Scientist: This site on a halobacterial output domain-containing protein mixes greasy leucines and phenylalanines with aspartates and arginines. How does a nanobody cover the nonpolar surface while accommodating both kinds of charge?

The target sequence is: MCGSTFDPDDESTEPPEGNSTYVFEREPTEFVSDTVVRAVSNVTGDPAVKIPPLARRLDPDALDTLFDRPDFDGDGATPSLAFVWHGCALTVNGDSVSVSPIDTSGQTG

The starting nanobody is: QVQLQESGGGLVQPGGSLRLSCAASGSISSILLMGWYRQPPGKQREWVATILSGDITVYADSVKGRFAISRDNAKNTVYLQMNDLKPEDTAVYYCNARARGSESWGQGTQVTVSS

A model of the two together, with the target as the first chain:
């Protein structure tokens, strides 16, 4: 799903140049889990209500809790979480979510 | 509610390996995160690694590529495999579990990396 729908006017930075990686900055009013859902929705073109709940992949409270611990600061101790969800490879660092669609052309029946 | 029991610490030479274990009991279905922290001598406790649902793992930069966190759901046990150990890895290692509205710590297990 994710790799089949690209919105050239998405909220991320510039269109990709051979690497389909889209970056979504966390808005001040969002938990990290909200940013993840928004990012995947924008990259896939699916409204959030049509996307399987994030909770089926991982607990959103767990994700938000991971990035709500201020003692991760220091000489490179900032967490960078990577996982696959809804056909997208995600990298989350608390300030932003990077989304890369996964090529599913060989996986469809 | 959640009790954590650590094991596996010890004395090892630089370049060596150790595997820490953390067995969880009690209200384990409420656990959101499990992970490892460490407190080096004279320093504040620092985060090492965390494992979330769905086999999602995250590591501090200082241990990436050398440490691996994993889980055995049948035993309710989280492991920290520590390879290529360095003197700066010397610390008391603590297992941590976070549940909704609560947090649990193990007693700590000493890891000493010394030539």
């Amino acid at each position: 799903m994710c790799g089949s729908t690209f919105d050239p006017d998405d909220e991320s930075t510039e269109p990709p140049e051979g690497n389909s990686t889209y970056v979504f900055e966390r808005e001040p009013t969002e938990f990290v889990s909200d940013t993840v859902v928004r990012a995947v929705s924008n990259v896939t073109g699916d409204p959030a209500v049509k996307i399987p709940p994030l909770a089926r992949r991982l607990d959103p409270d767990a994700l938000d809790t991971l990035f709500d611990r201020p003692d991760f600061d220091g000489d490179g101790a900032t967490p960078s979480l990577a996982f696959v969800w809804h056909g997208c490879a995600l990298t989350v660092n608390g300030d932003s979510v990077s989304v890369s669609p996964i090529d599913t052309s060989g996986q469809t029946g | 509610q959640v009790q954590l029991q650590e094991s596996g610490g010890g004395l090892v030479q630089p370049g060596g390996s150790l595997r820490l274990s953390c067995a969880a009991s009690g209200s384990i279905s409420s656990i959101l995160l499990m992970g490892w922290y460490r407190q080096p001598p004279g320093k504040q406790r620092e985060w090492v690694a965390t494992i979330l649902s769905g086999d999602i793992t995250v590591y501090a930069d200082s241990v990436k590529g050398r440490f691996a966190i994993s889980r055995d759901n049948a035993k309710n046990t989280v492991y920290l495999q520590m390879n290529d150990l360095k003197p700066e890895d010397t610390a008391v290692y603590y297992c941590n579990a976070r549940a909704r509205g609560s947090e649990s710590w193990g007693q700590g297990t000493q890891v000493t990396v010394s030539s």

Colleague: Every structure and binding verdict here comes from computation rather than experiment. Numbering runs sequentially along each chain, without an antibody scheme. Each mutant is built on, and compared with, the best design so far, the incumbent.

Scientist: Is L32→E/E103→G a gain, a loss or neutral for binding?

Colleague: A predicted loss. In CDR1, L32 rests against the target's D61 and A62. Glutamate hydrogen-bonds to the target's T65 but brings negative charge near D61. In CDR3, glycine gives up E103's salt bridge to the target's R69. Either mutation could be responsible.

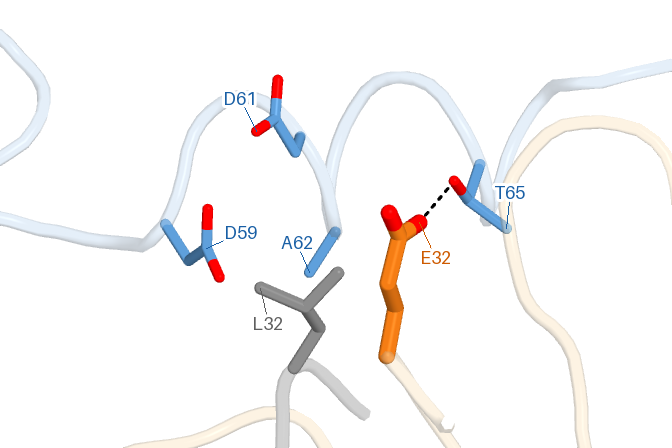
L32→E near target D59, D61, A62 and T65, with the old side chain gray, the new one orange and target residues blue. Only one of the repeated predictions is pictured each time, with dashes for its possible hydrogen bonds; some don't hold up in repeat predictions, and the text doesn't count them.

Scientist: Is V58→Y an upgrade or a downgrade?

Colleague: A predicted downgrade. V58, in CDR2, touches the target's L66, P79, S80 and L81, while tyrosine keeps only L81. The binder's I56 also loses target F83, so the ring may be too bulky here.

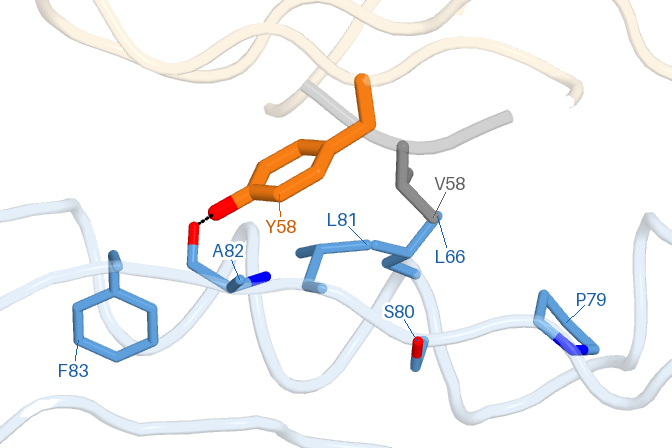
V58→Y with target L66, P79, S80 and L81.

Scientist: Does S53→W/E103→W weaken or strengthen binding?

Colleague: It weakens it in the model. In CDR2, S53's hydrogen bond to the backbone of target D59 gives way to a ring against L58 and D59. W103 lies against the target's T65 and R69 without the salt bridge. The added bulk apparently cannot repay the lost polar pairings.

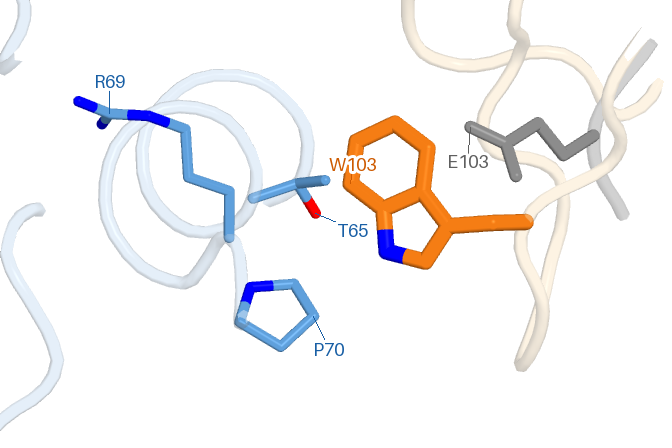
E103→W with target T65, R69 and P70.

Scientist: How would you label I56→L?

Colleague: A predicted gain, making it the incumbent. This CDR2 residue keeps the target's L58, L81 and F83 and lets go of R57. Leucine branches farther from the backbone and may fit that nonpolar cluster more comfortably, though the contacts alone don't explain the gain.

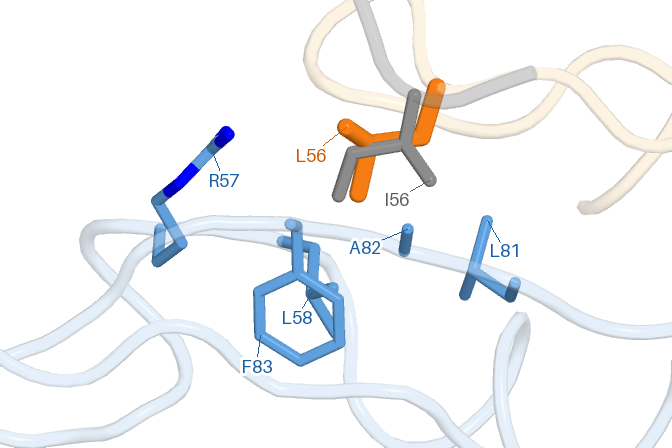
I56→L with target R57, L58, L81 and F83.

Scientist: Is V58→T/R98→D a step up or down?

Colleague: Up, by prediction, and both mutations join L56 in the incumbent. Threonine, about valine's size, keeps target L66, loses L81 and hydrogen-bonds to the S80 backbone. In CDR3, R98 hydrogen-bonds to the backbone of target T65 but puts positive charge beside R69. Aspartate gives up that bond, still touches T65 and forms a salt bridge with R69. Both changes look sensible, but their shares can't be separated.

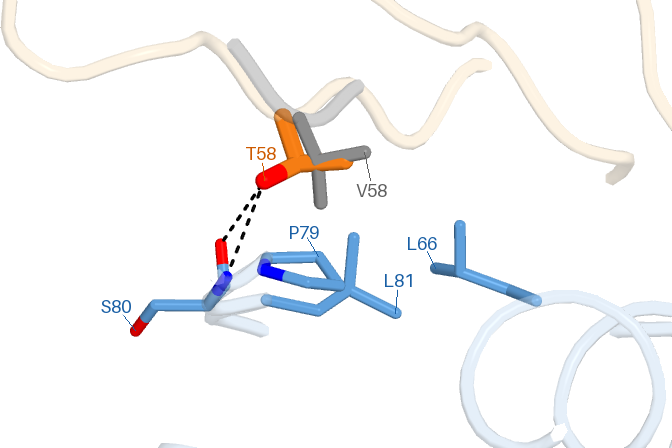
V58→T with target L66, P79, S80 and L81.

Scientist: Does L33→N/T50→N loosen or tighten binding?

Colleague: It is predicted to loosen it sharply. In the incumbent, CDR1's L33 covers the target's A62, T65 and L66, and CDR2's T50 also meets L66. The mutant can't be placed reliably, so its contacts are unknown. Perhaps the paired amides make too polar a cover for L66.

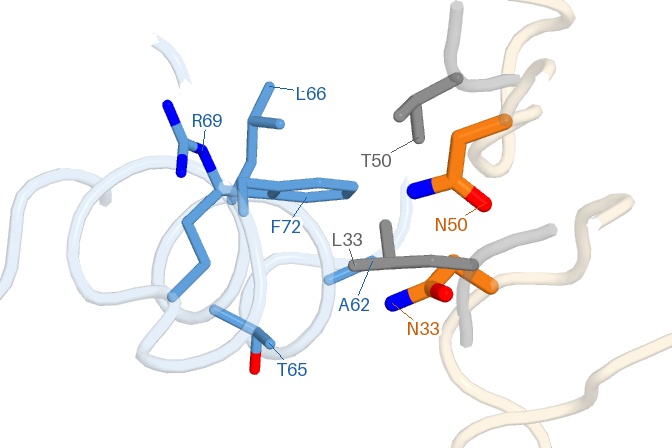
L33→N/T50→N with target A62, T65, L66 and R69.

Scientist: Gain, loss or neutral for T50→Y/L52→I?

Colleague: Neutral in the prediction, so the incumbent stays. Tyrosine keeps target L66, reaches F72 and R69, and hydrogen-bonds to R69. Nearby in CDR2, isoleucine keeps the target's A62 and L81 but trades L66 for L63. The mutations may offset each other, or each may matter little.

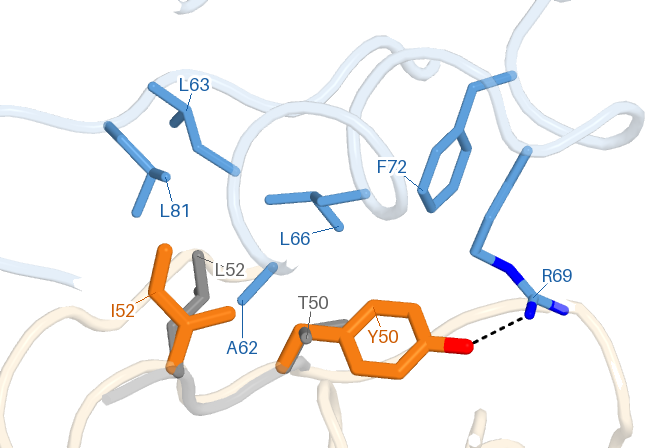
T50→Y/L52→I with target A62, L63, L66, R69, F72 and L81.

Scientist: Is L33→N alone an upgrade or a downgrade?

Colleague: Neither; a predicted sideways move that isn't kept. Asparagine loses the target's T65 and L66 but stays against A62 and hydrogen-bonds to its backbone. The binder's R100 also gains a salt bridge to target D59. These polar links may compensate for the lost packing.

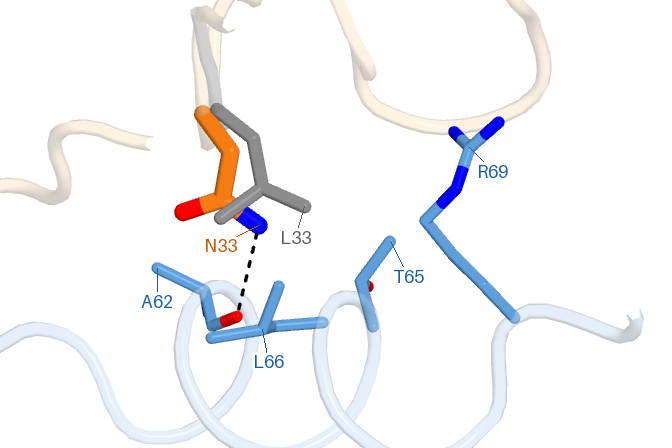
L33→N with target A62, T65 and L66.

Scientist: Does T50→N/D55→G weaken or strengthen binding?

Colleague: It weakens the modelled binding. N50 keeps target L66 and hydrogen-bonds to R69, but the binder's D98 and E103 lose their salt bridges to that arginine, which may be the cost. CDR2 position 55 has no lasting target contact as either aspartate or glycine.

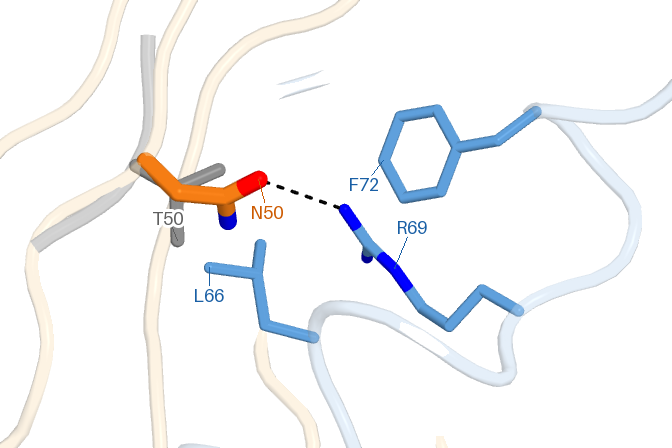
T50→N with target L66, R69 and F72.

Scientist: Which label fits L56→I/D98→M?

Colleague: A computed loss. Isoleucine regains target R57 alongside L58, L81 and F83, but it has already fared worse than leucine. Methionine touches the target's T65 and R69 yet cannot form aspartate's salt bridge. Both mutations plausibly contribute.

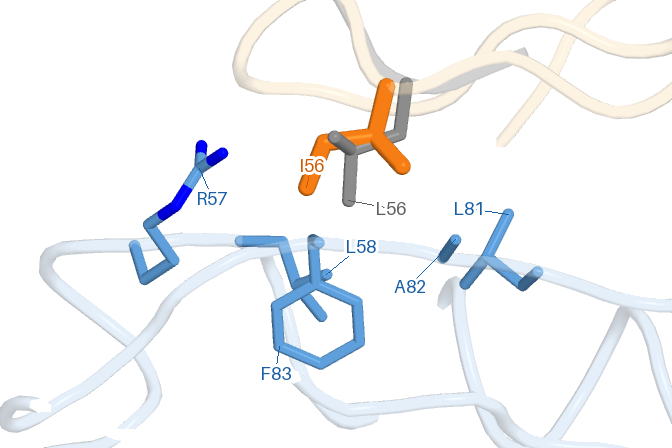
L56→I with target R57, L58, L81 and F83.

Scientist: Upgrade or downgrade for L56→V/R100→N?

Colleague: A large predicted downgrade. Valine still reaches the target's L58, L81 and F83. In CDR3, asparagine loses R100's salt bridge to target D61 and finds no stable partner, while the binder's D98 loses its bridge to R69. I suspect the missing charge pairs, though the shorter valine may share the blame.

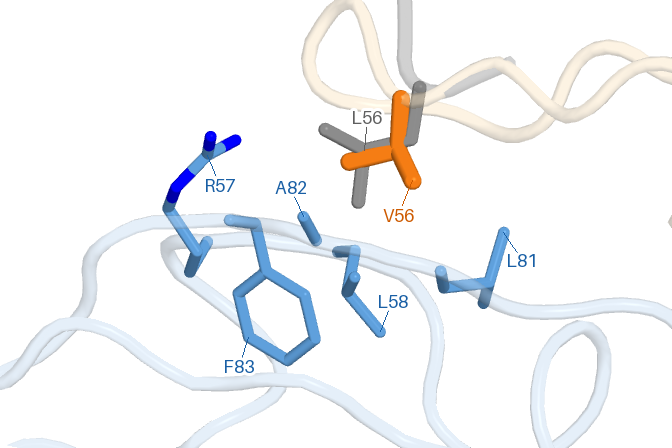
L56→V with target L58, L81 and F83.

Scientist: Does T50→N by itself strengthen or weaken binding?

Colleague: It weakens it, as computed. Both residues touch target L66, so the contacts offer little explanation. Threonine's methyl may suit that leucine better than an amide does. The drop is milder than with L33→N added, suggesting that those mutations compound each other.

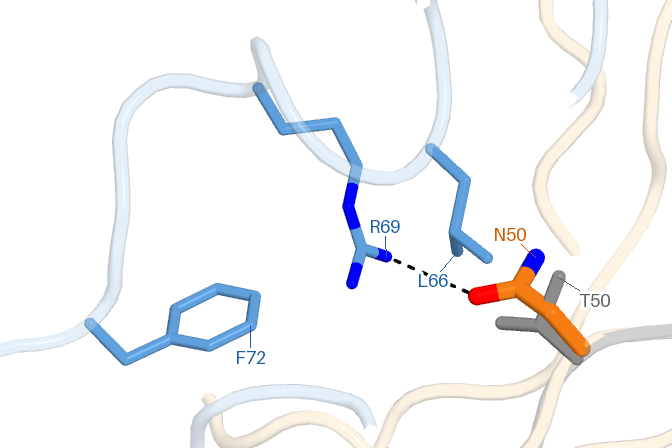
T50→N with target L66, R69 and F72.

Scientist: Is I28→V a gain, a loss or neutral?

Colleague: Neutral by prediction, and I28 stays. Neither side chain at this CDR1 position makes sustained contact with the target, so removing a methyl probably goes unnoticed.

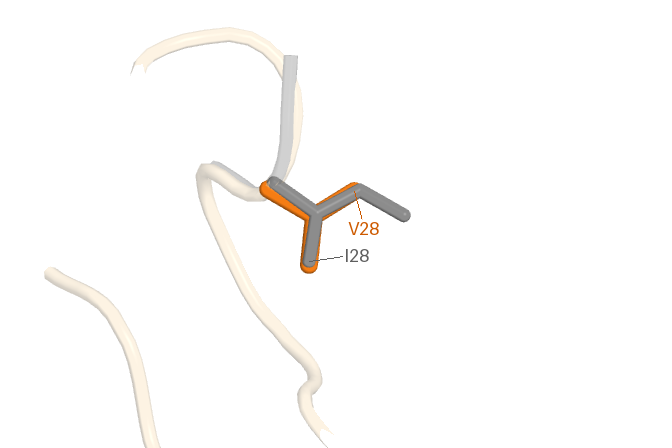
I28→V, with no target residue close enough to draw.

Scientist: Is L33→D a step up or down?

Colleague: A long step down in the prediction. Leucine's cover of the target's A62, T65 and L66 gives way to a mutant with no trustworthy placement. Since the similarly sized asparagine is tolerated, charge is the likely problem. A carboxylate is costly to bury and cannot donate asparagine's hydrogen bond.

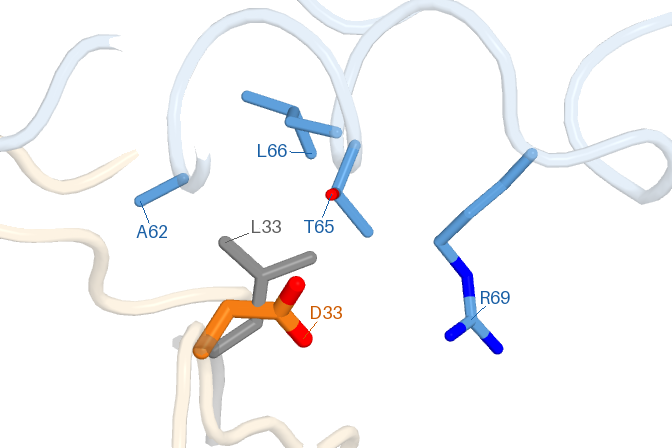
L33→D laid onto the earlier design's pose, with target A62, T65 and L66.

Scientist: Does S53→R/L56→A weaken or strengthen binding?

Colleague: Neither; predicted binding holds steady, and the incumbent stays. Arginine replaces serine's backbone hydrogen bond to target D59 with a salt bridge to its side chain. Alanine only grazes the target's L58 and L81 and loses F83. The new charge pair may offset the thinner packing.

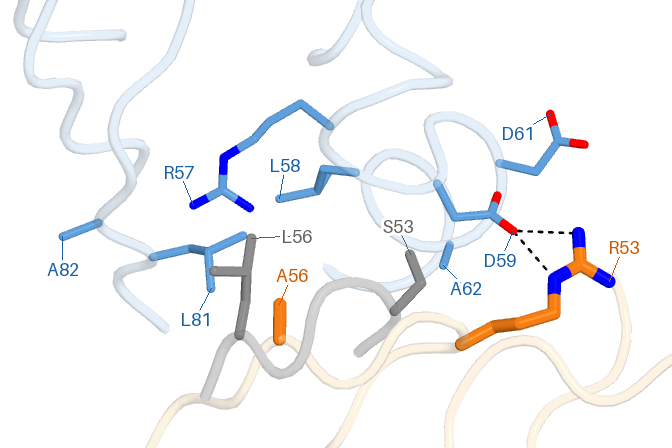
S53→R/L56→A with target L58, D59 and L81.

Scientist: How would you label T58→I?

Colleague: A predicted loss. Isoleucine spreads across the target's L66, F67, F72, P79, S80 and L81 but cannot hydrogen-bond to the S80 backbone. The binder's L52 also loses target L81, and framework Y37 loses its hydrogen bond to target D71. As with tyrosine, a larger residue here seems to unsettle other contacts.

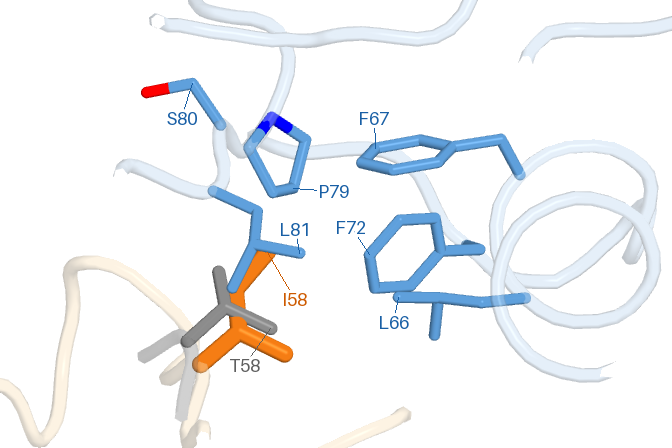
T58→I with target L66, F67, F72, P79, S80 and L81.

Scientist: Is L32→Y an upgrade or a downgrade?

Colleague: A large predicted downgrade. Tyrosine keeps the target's D61 and A62 and adds a hydrogen bond to T65, while the binder's Y37 loses its bond to target D71. The ring may shift the binder against the helix, but the contacts don't account for so large a drop.

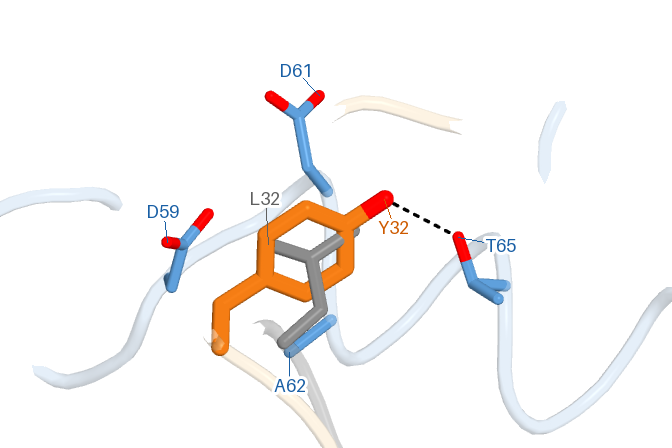
L32→Y with target D61, A62 and T65.

Scientist: Which design is best overall?

Colleague: The incumbent carrying I56→L/V58→T/R98→D. Its predicted binding is far better than the starting design's, and its interface is modelled with confidence.

Its sequence is: QVQLQESGGGLVQPGGSLRLSCAASGSISSILLMGWYRQPPGKQREWVATILSGDLTTYADSVKGRFAISRDNAKNTVYLQMNDLKPEDTAVYYCNADARGSESWGQGTQVTVSS

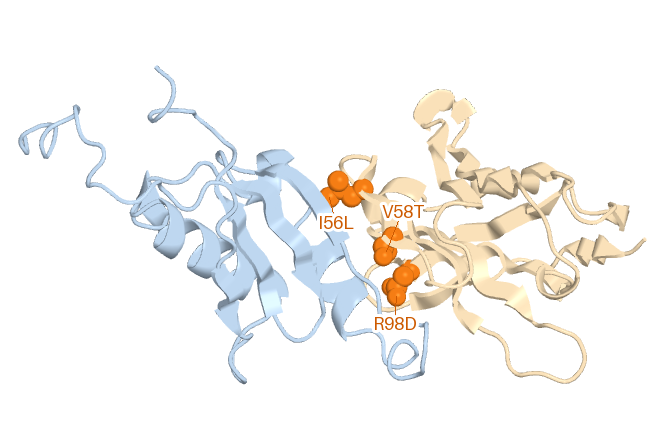
The final complex, with the target pale blue, the binder pale orange and side chains that differ from the start as orange spheres.

Scientist: So what does this target want from a binder?

Colleague: The predictions favor a closely fitted, mostly nonpolar center bordered by matched charges. The binder's L32, L33, T50 and L52 cover the helical surface around target A62 and L66. Leucine is preferred over isoleucine at binder position 56, against the target's L58, L81 and F83, although alanine is tolerated together with R53. Position 58 favors a small residue, with threonine reaching the backbone of target S80. Framework W47 covers the target's F72, A77 and P79, though no mutant tests it.

Around that center, the predictions favor acidic binder residues at 98 and 103 facing target R69, which Y37 also hydrogen-bonds, along with R100 facing target D61 and a hydrogen-bond donor at 53 facing D59. Most of the support for these pairings comes from combined mutations, so their individual worth is uncertain.

The predictions argue against tyrosine at binder position 32, aspartate at 33, larger residues at 58, and asparagine at 50, especially alongside asparagine at 33. They also discourage trading salt bridges for extra surface, since touching more of this target does not reliably improve predicted binding.